# Designing a nanobody against single-stranded DNA-binding protein

The target is single-stranded DNA-binding protein from Gammaproteobacteria.

Target sequence: MAQRGVNKVILIGTLGQDPEIRYIPNGGAVGRLSIATNESWRDKQTGQQKEQTEWHKVVLFGKLAEIASEYLRKGSQVGTVANSR

Starting nanobody, numbered sequentially along the chain: QVQLVESGGGSVQAGGSLRLSCAASGSISSIYLMAWFRQAPGKGREGVAVIHSNQYYKDAVKGRFTISQDNAKNTLYLQMNSLKPEDTAMYYCAALDLSQPFFVLGHPKFYDYWGQGTQVTVSS

The two are predicted to dock like this:
Amino acid sequence: MAQRGVNKVILIGTLGQDPEIRYIPNGGAVGRLSIATNESWRDKQTGQQKEQTEWHKVVLFGKLAEIASEYLRKGSQVGTVANSR
Amino acid sequence: QVQLVESGGGSVQAGGSLRLSCAASGSISSIYLMAWFRQAPGKGREGVAVIHSNQYYKDAVKGRFTISQDNAKNTLYLQMNSLKPEDTAMYYCAALDLSQPFFVLGHPKFYDYWGQGTQVTVSS
């Protein structure tokens, strides 16, 4: 099947710390990720290389949280895809 | 669905260069995340480089390897410079379908399509 939609947002970055994984009382997993993305550019006025790091908090539920617990650690390079609406 | 075929492997002496190519049977642009993996004898497959909008590299190859993509030719490349004996491995082209909500860039579990591999051997 061809991919649908033009409203997907892709976030790719580096995990800043191990995933925070918790289980709710009835057994579901909740995972929290802290993902860093870096942007860099050259300042046209000074010629200097500029960098900016942005941090993103991503929450995963259920099986995705369990996969994160199994496969991720600080420094892992990860991606997520979400609808923009 | 995409089919992937690698080429360009071979034997070189340390310090040498090789350019790997991966021909795809269909468009490899915005619907796939493309990557090179490698597998040394007795080891698991490990991510080497990943490309979409940006390029991501394993630390051991940063500054020496360059991943690139030619969407008009549906071809993925890996330029490998300053090769070392520890770069000896079977190199695989892989594609990740971006319909997945979550993935780990360098982990083979998340890649849907694979080539058969091309051998790179670096002698000291």

Every structure and binding effect described here is computed rather than measured.

## Candidate 1

Problem: Rate H52N as a modification to the nanobody's binding.

Solution: Harmful, by prediction. In the baseline, the best design so far, the binder's H52 in CDR2 only grazes target I10. With asparagine, the complex has no reliable modelled arrangement. So faint a contact does not explain the setback.

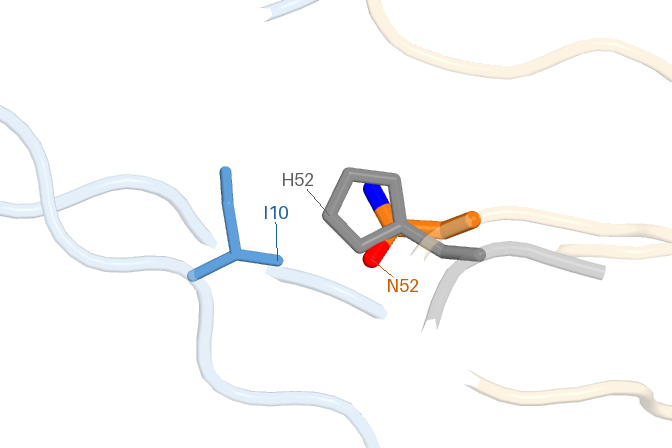
The binder's H52N near target I10, with the old side chain gray, the new one orange and target residues blue. Only one of the repeated predictions is pictured each time, with dashes for its possible hydrogen bonds; the description keeps to bonds found in a majority of the models.

## Candidate 2

Problem: Could L98F give the binder a tighter hold on the target?

Solution: No, a looser hold is predicted. The binder's L98, in CDR3, rests against I10 on a target strand. Phenylalanine is also hydrophobic, yet the candidate cannot be placed with confidence. Shape may matter here, and a flat ring differs considerably from leucine's forked tip.

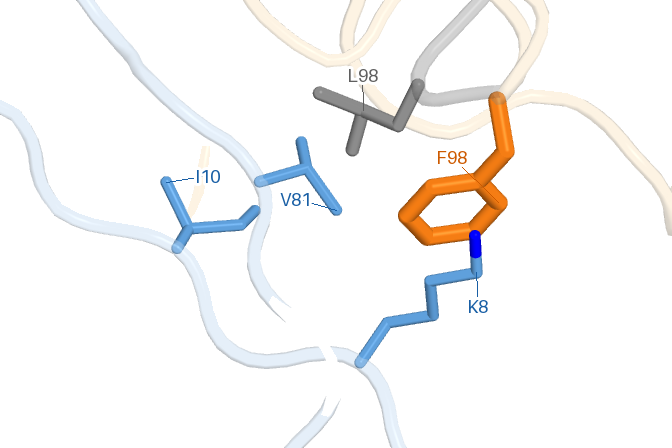
The binder's L98F with target K8, I10 and V81.

## Candidate 3

Problem: Does L33W in the binder weaken or strengthen binding?

Solution: It greatly weakens predicted binding. The binder's L33, in CDR1, only brushes target I12, and tryptophan leaves the docking uncertain. Losing that touch seems too little to account for the drop; the bulky indole may crowd the neighboring binder loops.

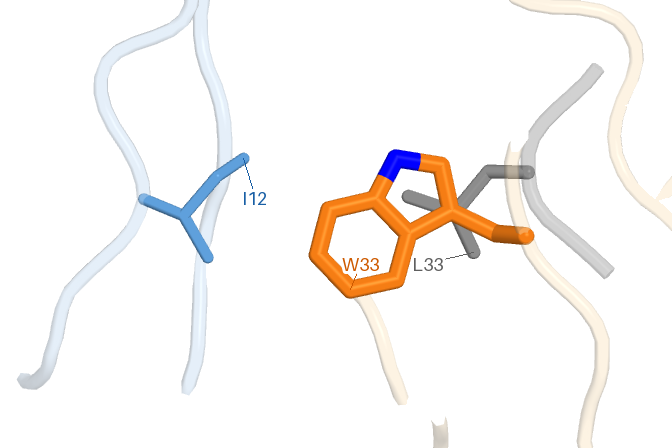
The binder's L33W beside target I12.

## Candidate 4

Problem: Predict the direction in which F103N shifts affinity for the target.

Solution: Downward; computed affinity drops sharply. The binder's F103, in CDR3, lies against target I12 and G79 and forms a main-chain hydrogen bond with G79. No dependable complex emerges with asparagine. Glycine leaves open space on a strand's surface, which a phenyl ring can probably cover far better than a short polar amide.

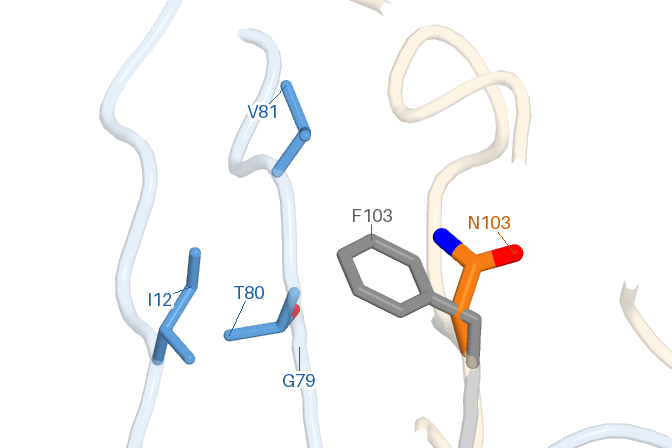
The binder's F103N with target I12, G79, T80 and V81.

## Candidate 5

Problem: Rate V104P for its effect on binding.

Solution: Harmful, according to the prediction. The binder's V104 touches L72 in a target loop, while the proline version has no clear placement. The flanking CDR3 residues, F103 and L105, hydrogen-bond to the target's backbone. Proline restricts backbone angles and lacks an amide hydrogen, so it may distort this strand-like pairing.

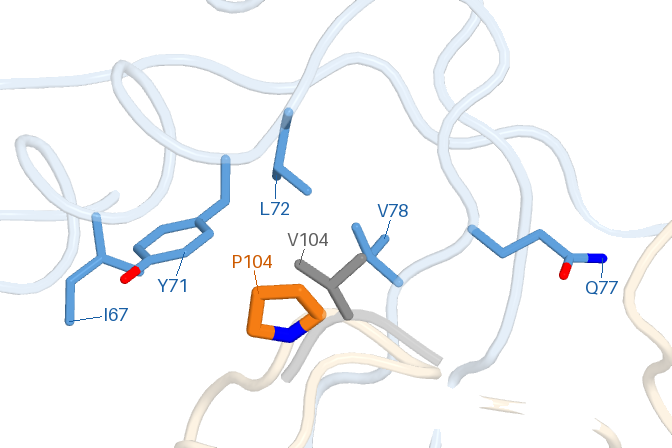
The binder's V104P with target I67, Y71, L72, Q77 and V78.

## Candidate 6

Problem: Could L105S tighten the binder's hold?

Solution: No, the expected hold is much looser. The binder's L105, in CDR3, nestles against target I12, Q77 and V78, with a main-chain hydrogen bond to Q77. Serine yields no trustworthy docking. It could in principle make the same backbone bond, which suggests that leucine's nonpolar side chain is what the interface misses.

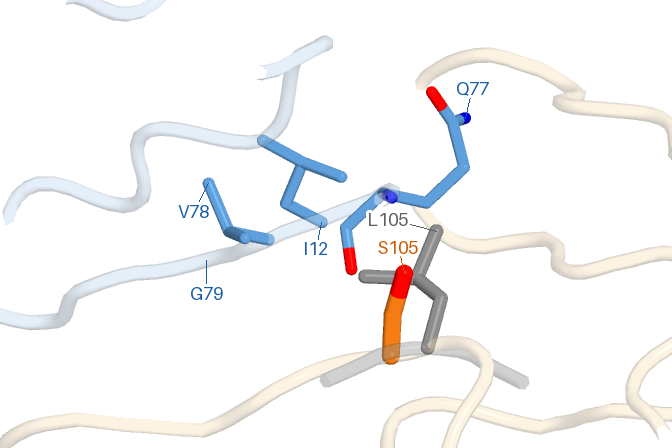
The binder's L105S with target I12, Q77, V78 and G79.

## Candidate 7

Problem: Does L105V weaken or strengthen binding?

Solution: It weakens predicted binding, though less than serine does. Valine keeps the hydrophobic character, but its complex is also unresolved. Being shorter and branched nearer the backbone, it may fail to fill the space that leucine occupies beside target I12, Q77 and V78.

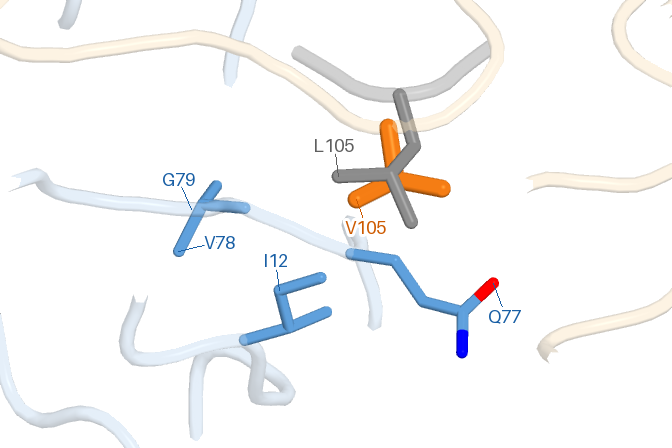
The binder's L105V with target I12, Q77, V78 and G79.

## Candidate 8

Problem: Which way is Y56W predicted to shift affinity?

Solution: Downward; modelled affinity falls. The binder's Y56, in CDR2, leans on target I12. With tryptophan, the position of the binder becomes uncertain. Both residues are aromatic, so the wider ring or the missing hydroxyl could be responsible; the contacts cannot tell us which.

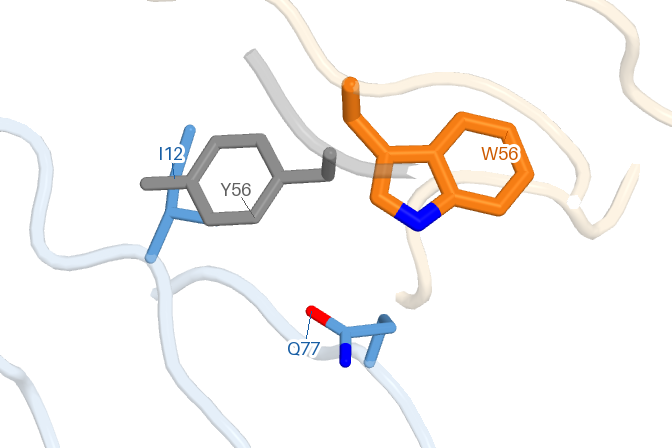
The binder's Y56W with target I12 and Q77.

## Candidate 9

Problem: Rate L105Y as a change to the nanobody's binding.

Solution: Very harmful, in the prediction. Replacing the leucine that meets target I12, Q77 and V78 with tyrosine gives no convincing complex. The long, rigid ring may be too much for this spot. Together, serine, valine and tyrosine suggest that the site selects for leucine's size and shape as well as its hydrophobicity.

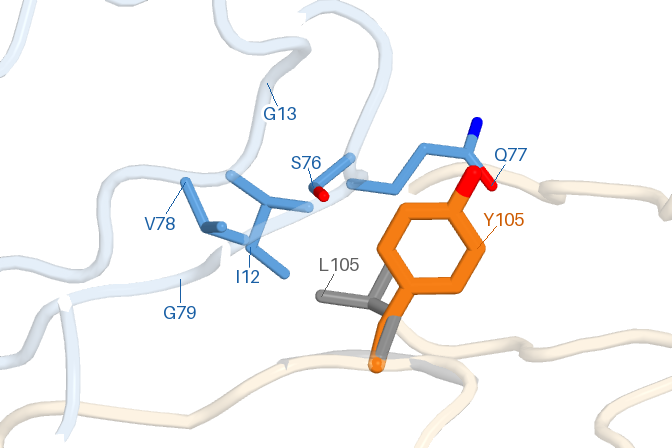
The binder's L105Y laid onto the baseline's pose, with target I12, G13, S76, Q77, V78 and G79.

## Candidate 10

Problem: Could L98V give the binder a firmer grip?

Solution: No, the computed grip loosens. Leucine reaches target I10, whereas the valine candidate has no settled arrangement. Since both a larger and a smaller hydrophobic residue fare worse, leucine's particular shape probably suits this position, whether in meeting I10 or in supporting CDR3.

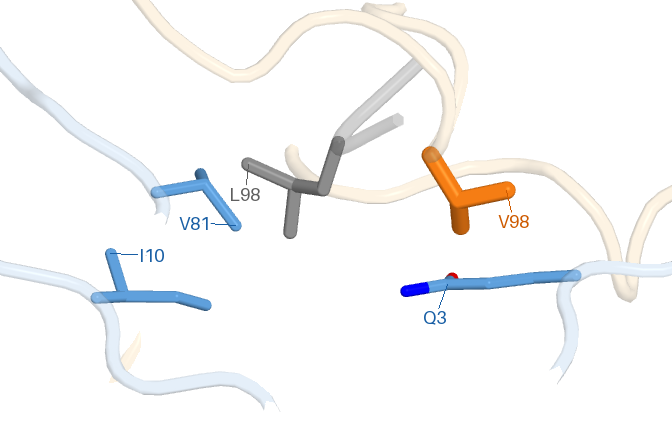
The binder's L98V laid onto the baseline's pose, with target Q3, I10 and V81.

## Candidate 11

Problem: Does F102L weaken or strengthen binding?

Solution: It strengthens predicted binding, and this candidate becomes the baseline. In CDR3, the binder's F102 contacts target L60, I67, A68 and L72. Leucine keeps L60, I67 and A68, gives up L72 and gains L64, which shares a helix with I67 and A68.

Elsewhere, the binder's P101 gains a backbone hydrogen bond to target T80, and its F110 now meets target Y71, while its L105 loses contact with target V78. A smaller, more flexible hydrophobic side chain may fit better between helix and strands, letting the whole loop resettle.

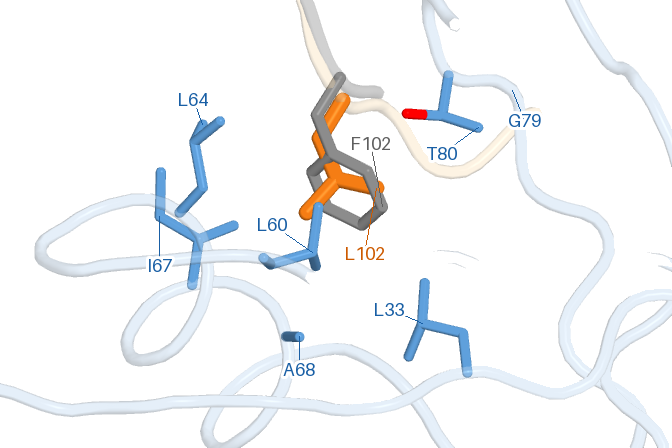
The binder's F102L with target L33, L60, L64, I67, A68, G79 and T80.

## Candidate 12

Problem: Predict how Y32R moves affinity for the target.

Solution: Upward; expected affinity rises, and Y32R joins F102L in the baseline. The binder's Y32, in CDR1, has no lasting contact with the target. Arginine lies against target I10, while the binder's L98 loses its contact there. No salt bridge appears, so the gain may come from arginine's long, flexible chain reaching a nonpolar surface that the stiff ring misses.

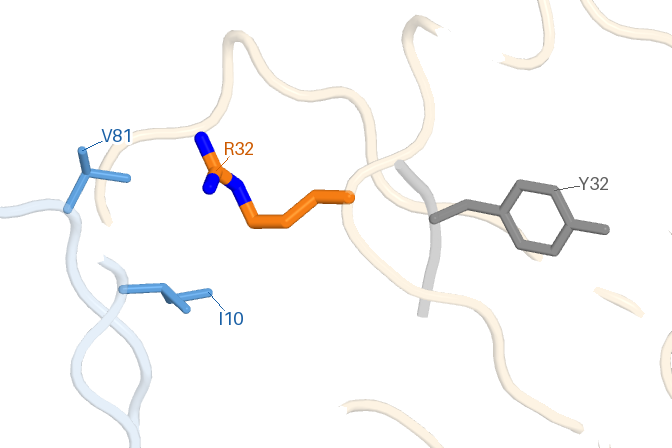
The binder's Y32R with target I10 and V81.

## Candidate 13

Problem: Rate H52S as a modification to binding.

Solution: Neutral, as far as the prediction shows, so the baseline keeps histidine. The binder's H52 now sits against target I12, and serine only skims that residue, which suggests that the contact contributes little. Why asparagine hurts here while serine does not remains unexplained, although the two are tested on different baselines.

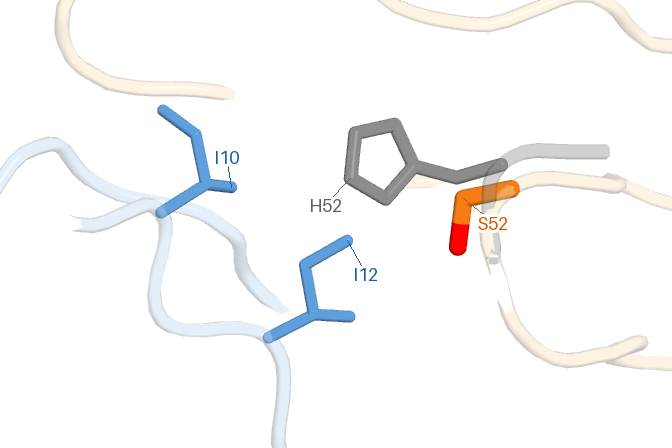
The binder's H52S with target I10 and I12.

## Candidate 14

Problem: Could L102Q give the binder a tighter hold?

Solution: No, a far looser hold is predicted. The binder's L102 is tucked among target L60, L64, I67 and A68, and glutamine leaves no credible docking. Although similar in size, glutamine carries an amide that is costly to bury without hydrogen-bond partners. This pocket appears to need a nonpolar occupant, with leucine preferred over phenylalanine.

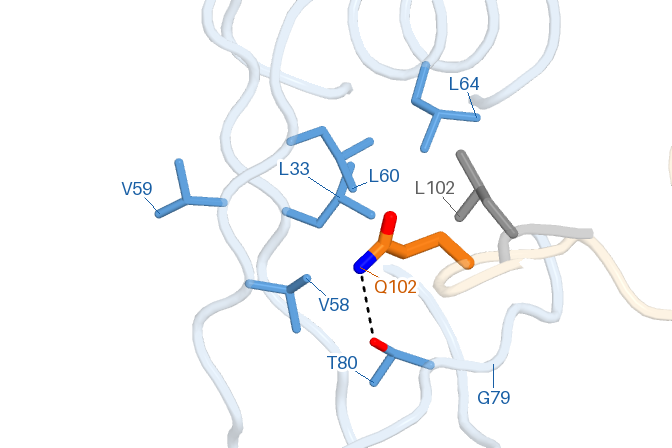
The binder's L102Q with target L33, V58, V59, L60, L64, G79 and T80.

## Candidate 15

Problem: Does F110S weaken or strengthen binding?

Solution: It severely weakens modelled binding. The binder's F110, in CDR3, covers I67 and Y71 on the target helix. With serine, the complex cannot be positioned reliably. A small hydroxyl side chain probably leaves that hydrophobic patch uncovered and may also give the loop less support.

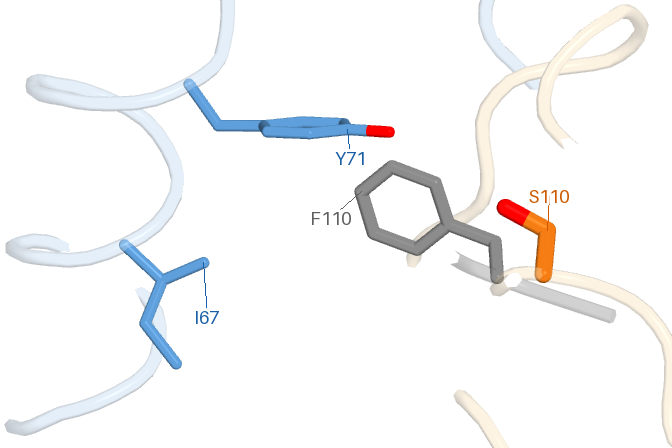
The binder's F110S with target I67 and Y71.

## Candidate 16

Problem: Predict the direction in which R32F shifts affinity.

Solution: Downward; computed affinity declines, and the baseline keeps arginine. The binder's R32 reaches target I10, but phenylalanine, like the original tyrosine, makes no persistent target contact. Reach and flexibility seem to count for more here than hydrophobicity alone.

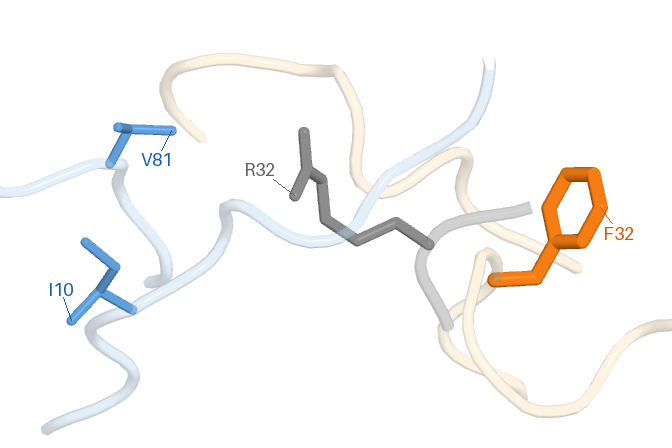
The binder's R32F with target I10 and V81.

## The final design

The best design carries Y32R+F102L. It is predicted to bind far better than the starting nanobody, with moderate confidence in the modelled interface.

Final sequence: QVQLVESGGGSVQAGGSLRLSCAASGSISSIRLMAWFRQAPGKGREGVAVIHSNQYYKDAVKGRFTISQDNAKNTLYLQMNSLKPEDTAMYYCAALDLSQPLFVLGHPKFYDYWGQGTQVTVSS

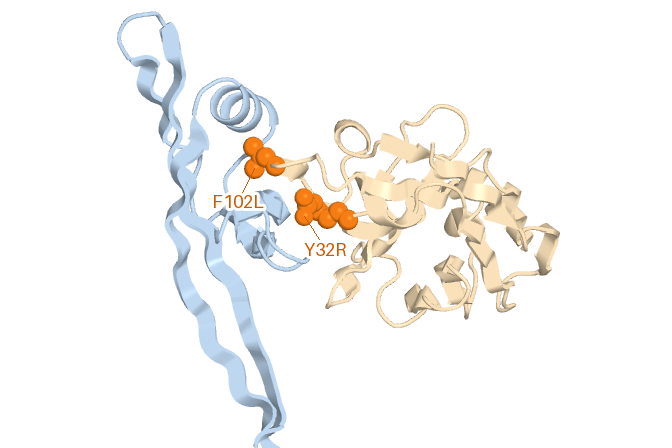
The final complex, with the target pale blue, the binder pale orange and the side chains changed from the start, R32 and L102, as orange spheres.

## What this target wants from a binder

The predictions favor a CDR3 that pairs with a target strand while covering the hydrophobic surfaces beside it. The binder's P101, F103 and L105 form main-chain hydrogen bonds with target V81, G79 and Q77, respectively. Within this stretch, valine at 104 meets target L72 and is preferred to proline.

The favored side chains are mostly nonpolar and closely fitted. Leucine at binder position 102 suits the pocket of target L60, L64, I67 and A68. Phenylalanine at 103 covers target I10 and G79, and leucine at 105 meets I12 and Q77. Phenylalanine at 110 covers target I67 and Y71; the binder's H107 and K109 also touch Y71 but are untested.

Around this core, the predictions favor a long, flexible arginine at binder position 32 to reach target I10, tyrosine at 56 against target I12, and leucines at 33 and 98. Position 52 accepts histidine or serine, while asparagine fares worse on the starting design.

The largest predicted losses come from polar replacements at binder positions 102, 103, 105 and 110, and from bulky rings at 33 and 105. Avoid these, and do not count on added bulk to help: every aromatic substitution tried lowers predicted binding.